The binder covers a patch made mostly of loops on a rhodanese-related sulfurtransferase from Rhodobacterales. Nonpolar side chains and exposed backbone lie beside a short helical stretch, with an aspartate at one edge and an arginine at another. Nothing here has been tested at the bench: all structures and all effects on binding are computed.

Target sequence: MTNYQLPNISAEDAIAALNTSQPPVLIDVRKEQARGAIGVQGAIWINPMTLDHQQASAMPRGSTLIYCVHGHEVSQFACALARIHGVDAKYVIGGFAALAATGARMEDFA

Starting nanobody (VHH): EVQLVESGGGLVQAGGSLRLSCVASGITLSNRITAWYRQPPGNERDWVATIYRGYTDYADSVKGRFTVSRDNAKNTLYLQMNSLEPEDTATYYCWDLQTRIWGQGTLVTVSS

Structure prediction before any mutation:
Amino acid sequence: MTNYQLPNISAEDAIAALNTSQPPVLIDVRKEQARGAIGVQGAIWINPMTLDHQQASAMPRGSTLIYCVHGHEVSQFACALARIHGVDAKYVIGGFAALAATGARMEDFA
Amino acid sequence: EVQLVESGGGLVQAGGSLRLSCVASGITLSNRITAWYRQPPGNERDWVATIYRGYTDYADSVKGRFTVSRDNAKNTLYLQMNSLEPEDTATYYCWDLQTRIWGQGTLVTVSS
Repeated sequence: MTNYQLPNISAEDAIAALNTSQPPVLIDVRKEQARGAIGVQGAIWINPMTLDHQQASAMPRGSTLIYCVHGHEVSQFACALARIHGVDAKYVIGGFAALAATGARMEDFA
Repeated sequence: EVQLVESGGGLVQAGGSLRLSCVASGITLSNRITAWYRQPPGNERDWVATIYRGYTDYADSVKGRFTVSRDNAKNTLYLQMNSLEPEDTATYYCWDLQTRIWGQGTLVTVSS
């Protein structure tokens, strides 16, 4: 199978980037029902079911990390859409699950 | 509920300046991607500027003339518009990317 992968990042490297003095924008695209009350610290939630070209066109162009639950089609779609609009976007391999398992700092989104 | 309320629009002569305000309630602007858009009469809404924390970006047509900023204590987004041209005539909207909520708009008319 040809490996047409969008730019991506491991959970370990994502956490390292988030702990720098100039962290990337962090976007949570877990579906609303899968999101729960807790997310990675500093993440901005965007509803993946309504995410459109207008939102993507208004995003900052700098480094942006995008995660869903497991790093499958949802975060990859969001990553592709953002990149069409010039965002330096990467999706997180393994998604929220991998970030949590690797020790990412969390916060309540209640 | 989330509300965005723009103000500061009005009639101004070409070459003049205006500062638009957008007061937010129901959300805290400091950690959000927010933007200004404008809709010229009879046209689609066009992106003007985005702000997220300390990062700003602008449409080419307004670079160097418009400045977006935010006052976190007042939960207010600003658009400083200088060297206004008749082509800047539009209803200006603030917009929250995450909720996709628009303000009701404030009309700016630039006369020649």

Residues are numbered sequentially along each chain, not by an antibody scheme. Each step mutates the parent, meaning the best design so far, and is compared with it.

At the start, the binder's I33 (CDR1) and Y52 (CDR2) cover the target's I44 and P60, while the binder's W47 and T50 meet the target's A58. In CDR3, W95, L97 and R100 gather around the target's Q55, and Q98 lies along the target's I44 and W45. R100 also forms a salt bridge with the target's D52.

The first step, D57Y in CDR2, comes out far behind in the prediction. The aspartate only grazes the target's R61, whereas the tyrosine lies against P60, R61 and G62. The binder's framework residue Y37 also picks up the target's Q54, S57 and A58. These distant changes suggest that the ring shifts how the binder sits, and the added contact brings no predicted benefit. The parent keeps D57.

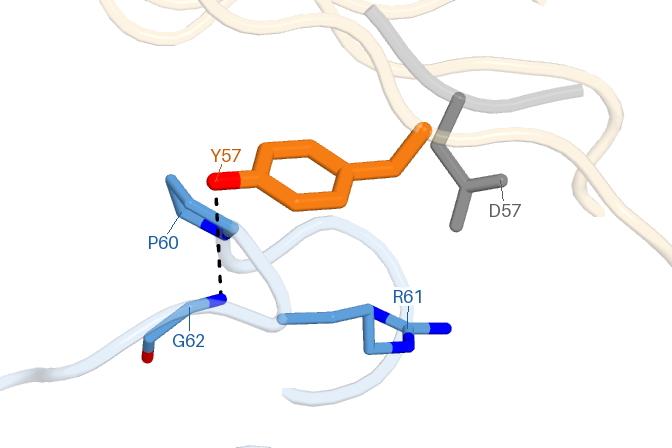
D57Y beside the target's P60, R61 and G62, with the old side chain in gray, the new one in orange and target residues in blue. Each close-up shows one of several predicted models, with close polar atoms joined by dashes; the text goes by what most predictions agree on, which may be fewer bonds.

With N31K in CDR1, predicted binding is essentially unchanged. Asparagine and lysine alike just brush the target's I44, so the new charge has no evident partner. Hydrogen bonds appear from the binder's Y52 and Y55 to the target backbone at G42 and G62, respectively, but they give no net gain and the mutation is dropped.

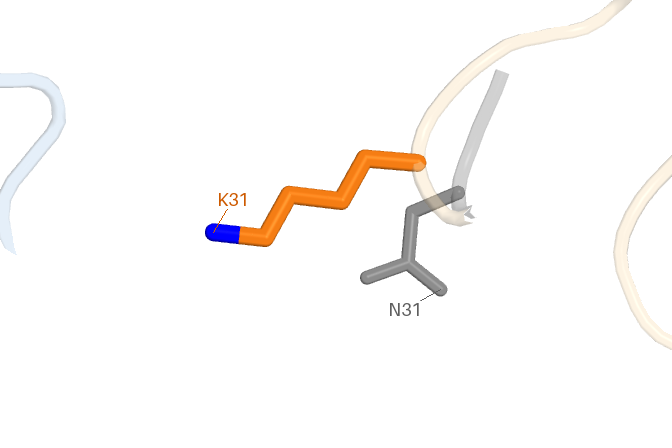
N31K, with no target residue near enough to be drawn.

L97Q in CDR3 is predicted to bind much worse. The leucine nestles among the target's I46, Q55, A58 and M59, and its backbone hydrogen-bonds to Q55. The glutamine variant cannot be placed on the target with confidence. A polar amide probably suits this largely greasy hollow poorly, since it must shed water with little in return. L97 stays.

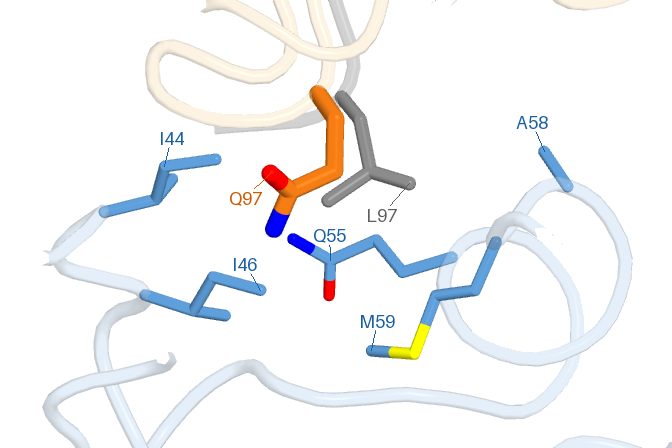
L97Q laid onto the earlier design's pose, with the target's I44, I46, Q55, A58 and M59.

T34I in CDR1 is expected to help. Neither side chain makes lasting contact with the target, so the contacts do not explain the gain. Isoleucine keeps threonine's branched shape without the hydroxyl, and it may steady the fold that presents the neighboring I33. This variant becomes the parent.

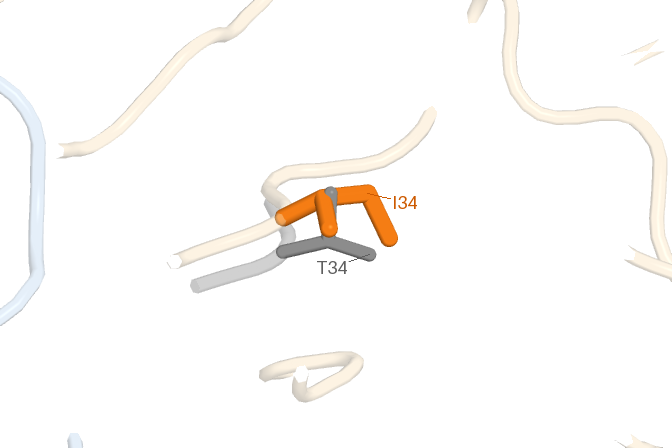
T34I, with no target residue close enough to appear.

Predicted binding is weaker with R53N in CDR2. The arginine skims the target's G42, and the shorter, neutral asparagine loses even that. The binder's Y55 meanwhile gains contact with the target's P60 and a hydrogen bond to the backbone of R61. Losing so faint a contact hardly explains the result, though a change in loop shape or charge might. R53 is retained.

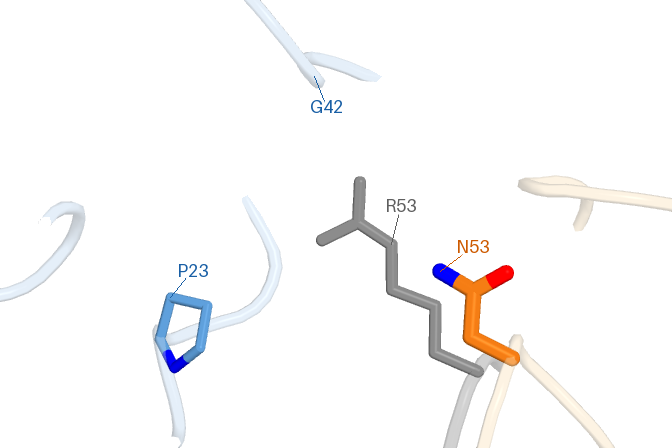
R53N near the target's P23 and G42.

T50D, in the binder's CDR2, falls far behind in the prediction. The threonine hydrogen-bonds to the backbone of the target's A58, and with aspartate no reliable binding arrangement emerges. A small, neutral hydroxyl can donate a hydrogen bond in close quarters, whereas a carboxylate cannot and is costly to bury, which likely accounts for the loss. The threonine remains.

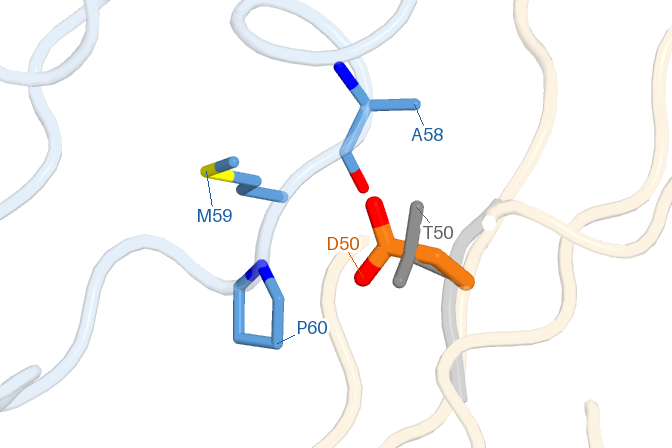
The binder's T50D superimposed on the earlier design's pose, with the target's A58, M59 and P60.

D57F in CDR2 is expected to hurt badly. The aspartate's light touch on the target's R61 gives way to a complex too uncertain to read. Since tyrosine also fared poorly here, the bulky ring they share is a likelier cause than tyrosine's hydroxyl. The parent is unchanged.

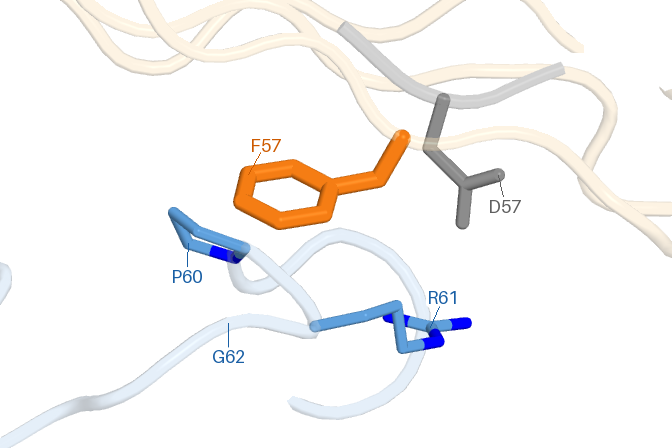
D57F next to the target's P60, R61 and G62.

The next step pairs the binder mutations T50R and R100L, and predicted binding is far weaker. In the parent, the binder's T50 bonds to the backbone of the target's A58. R100 leans on the target's Q55 and hydrogen-bonds to the target's own T50, including its backbone. The double mutant has no dependable placement. Arginine may crowd the first site, and leucine's side chain cannot form hydrogen bonds at the second, but this step cannot separate the effects. Neither is kept.

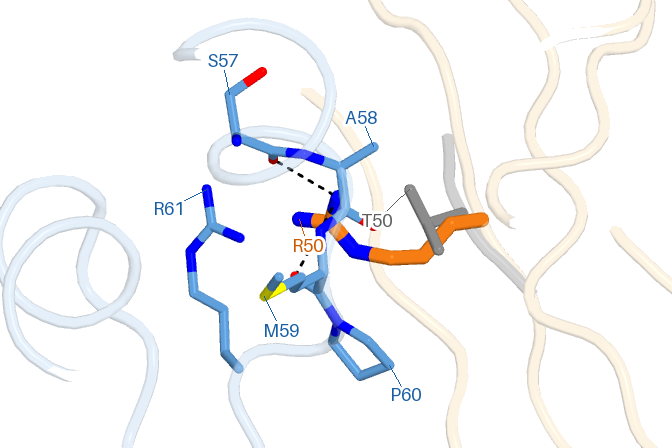
The binder's T50R with the target's S57, A58, M59, P60 and R61.

Q98F in CDR3 is predicted to bind far worse than the parent. Glutamine does two jobs here, resting against the target's I44 and hydrogen-bonding to the backbone of W45. With phenylalanine, the binder's position becomes uncertain. A ring could in principle cover I44, but it offers nothing to the backbone and may be too broad for the space. Q98 is kept.

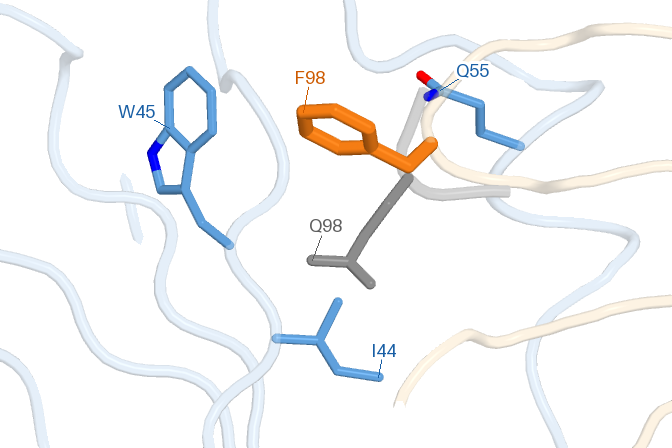
Q98F alongside the target's I44, W45 and Q55.

R100K in CDR3 comes out ahead in the prediction. Like the arginine, the lysine hydrogen-bonds to the backbone of the target's T50 and lies against Q55. It trades arginine's other hydrogen bond to T50 for close packing, and forms the salt bridge with the target's D52 that arginine made at the start but lacks in this parent. Its compact charged tip may reach backbone and carboxylate together more easily. K100 is carried forward alongside I34.

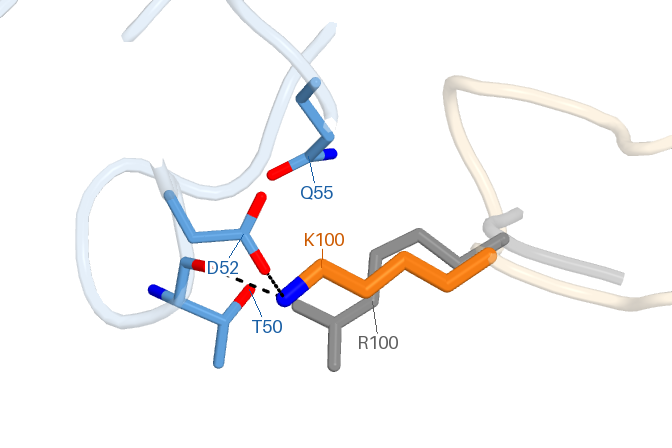
R100K among the target's T50, D52 and Q55.

Shortening that side chain with K100S weakens predicted binding. Serine hydrogen-bonds to the target's Q55, but gives up the contacts with the target's T50 and the salt bridge to D52. Polarity alone appears insufficient without length and positive charge, and the lysine stays.

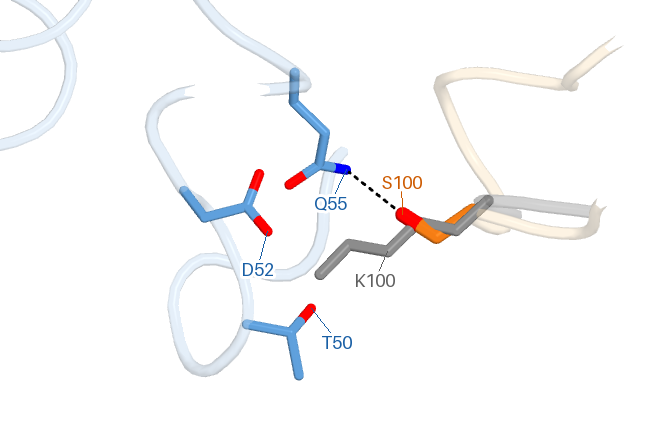
K100S with the target's T50, D52 and Q55.

Together, Q98L and K100L in CDR3 land far behind in the prediction. The parent's side chains at these positions bond to the target backbone at W45 and T50, and the lysine pairs with D52. Leucines can do none of this, and the variant settles into no trustworthy arrangement. The lost polar anchors are a plausible cause, although the share of each is unknown. Both mutations are discarded.

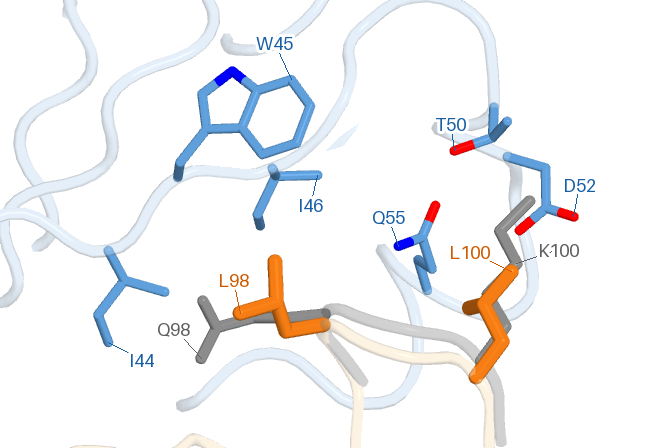
Q98L and K100L with the target's I44, W45, I46, T50, D52 and Q55.

For I33L in CDR1, predicted binding is much weaker. Isoleucine fits against the target's I44 and P60, while the leucine variant cannot be positioned reliably. The two side chains are isomers of similar greasiness, so shape is the likely issue: moving the branch away from the backbone may spoil the fit or the local fold. I33 remains.

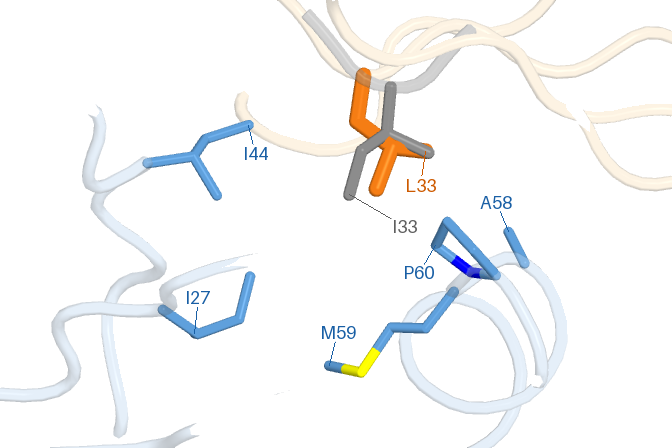
I33L near the target's I27, I44, A58, M59 and P60.

K100L on its own is predicted to bind much worse. Leucine still touches the target's Q55, but the links to the target's T50 and D52 disappear, and a new hydrogen bond from the binder's Y37 to the backbone of the target's Q54 does not compensate. Unlike serine, leucine offers no polar group, which may be why the drop is larger. This mutation could by itself account for a large loss in both double mutants that contain it. The parent keeps K100.

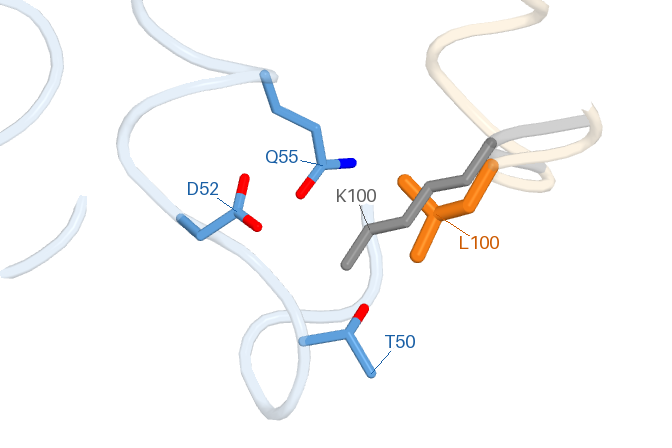
K100L facing the target's T50, D52 and Q55.

Combining T28I in CDR1 with D57N in CDR2 gives stronger predicted binding. Position 28 has no persistent contact with the target before or after. N57 rests against the target's R61, which aspartate only grazed, and the binder's Y55 gains contact with the target's V25 and G62. Asparagine is about the size of aspartate, so it may let the loop settle in a way the aromatic rings do not. Neither mutation is tested alone, so the credit belongs to the pair, and both join the parent.

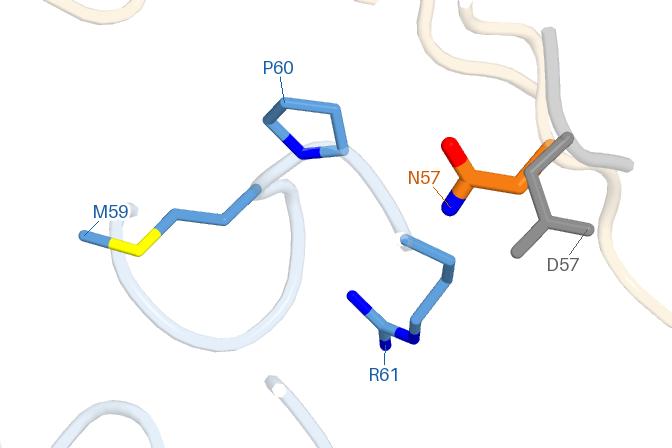
D57N beside the target's M59, P60 and R61.

G54D in CDR2 leaves the binder about level in the prediction. Neither the glycine nor the aspartate engages the target consistently. The loop seems to tolerate the added side chain and charge without profiting from them, and G54 stays.

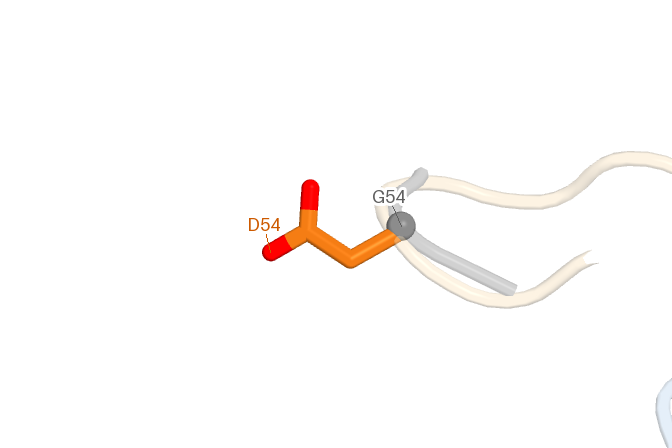
G54D, with no target residue within drawing range.

The best design overall carries T28I, T34I, D57N and R100K. It is predicted to bind far better than the starting nanobody, and its interface is modelled with confidence.

Final sequence: EVQLVESGGGLVQAGGSLRLSCVASGIILSNRIIAWYRQPPGNERDWVATIYRGYTNYADSVKGRFTVSRDNAKNTLYLQMNSLEPEDTATYYCWDLQTKIWGQGTLVTVSS

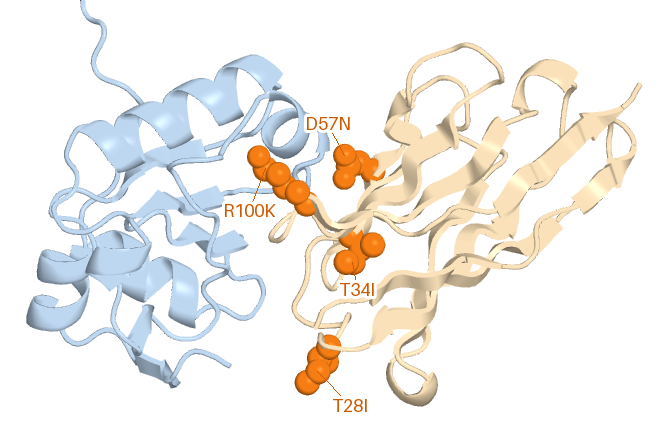
The whole final complex, with the target in pale blue, the binder in pale orange and the side chains that differ from the start as orange spheres.

Against this target, the predictions favor closely fitted nonpolar side chains flanked by polar anchors. The binder's position 33 prefers isoleucine over leucine against the target's I44 and P60, and position 97 prefers leucine over glutamine among the target's I46, A58 and M59. The binder's Y37, W47, Y52, Y55 and W95 supply aromatic contact around them, though none is tested by mutation. For anchors, the favored choices are a small, neutral threonine at binder position 50 for the backbone of the target's A58, glutamine at 98 for the backbone of W45, and lysine at 100, long and positive enough to reach the target's T50 and D52.

Around that center, the predictions favor isoleucine at binder position 34, arginine over asparagine at 53, and N57 together with I28, while the mutations tried at 31 and 54 make little difference. They argue against aromatic rings at 57 or 98, a charge at 50, a polar amide at 97, and a short or purely nonpolar side chain at 100.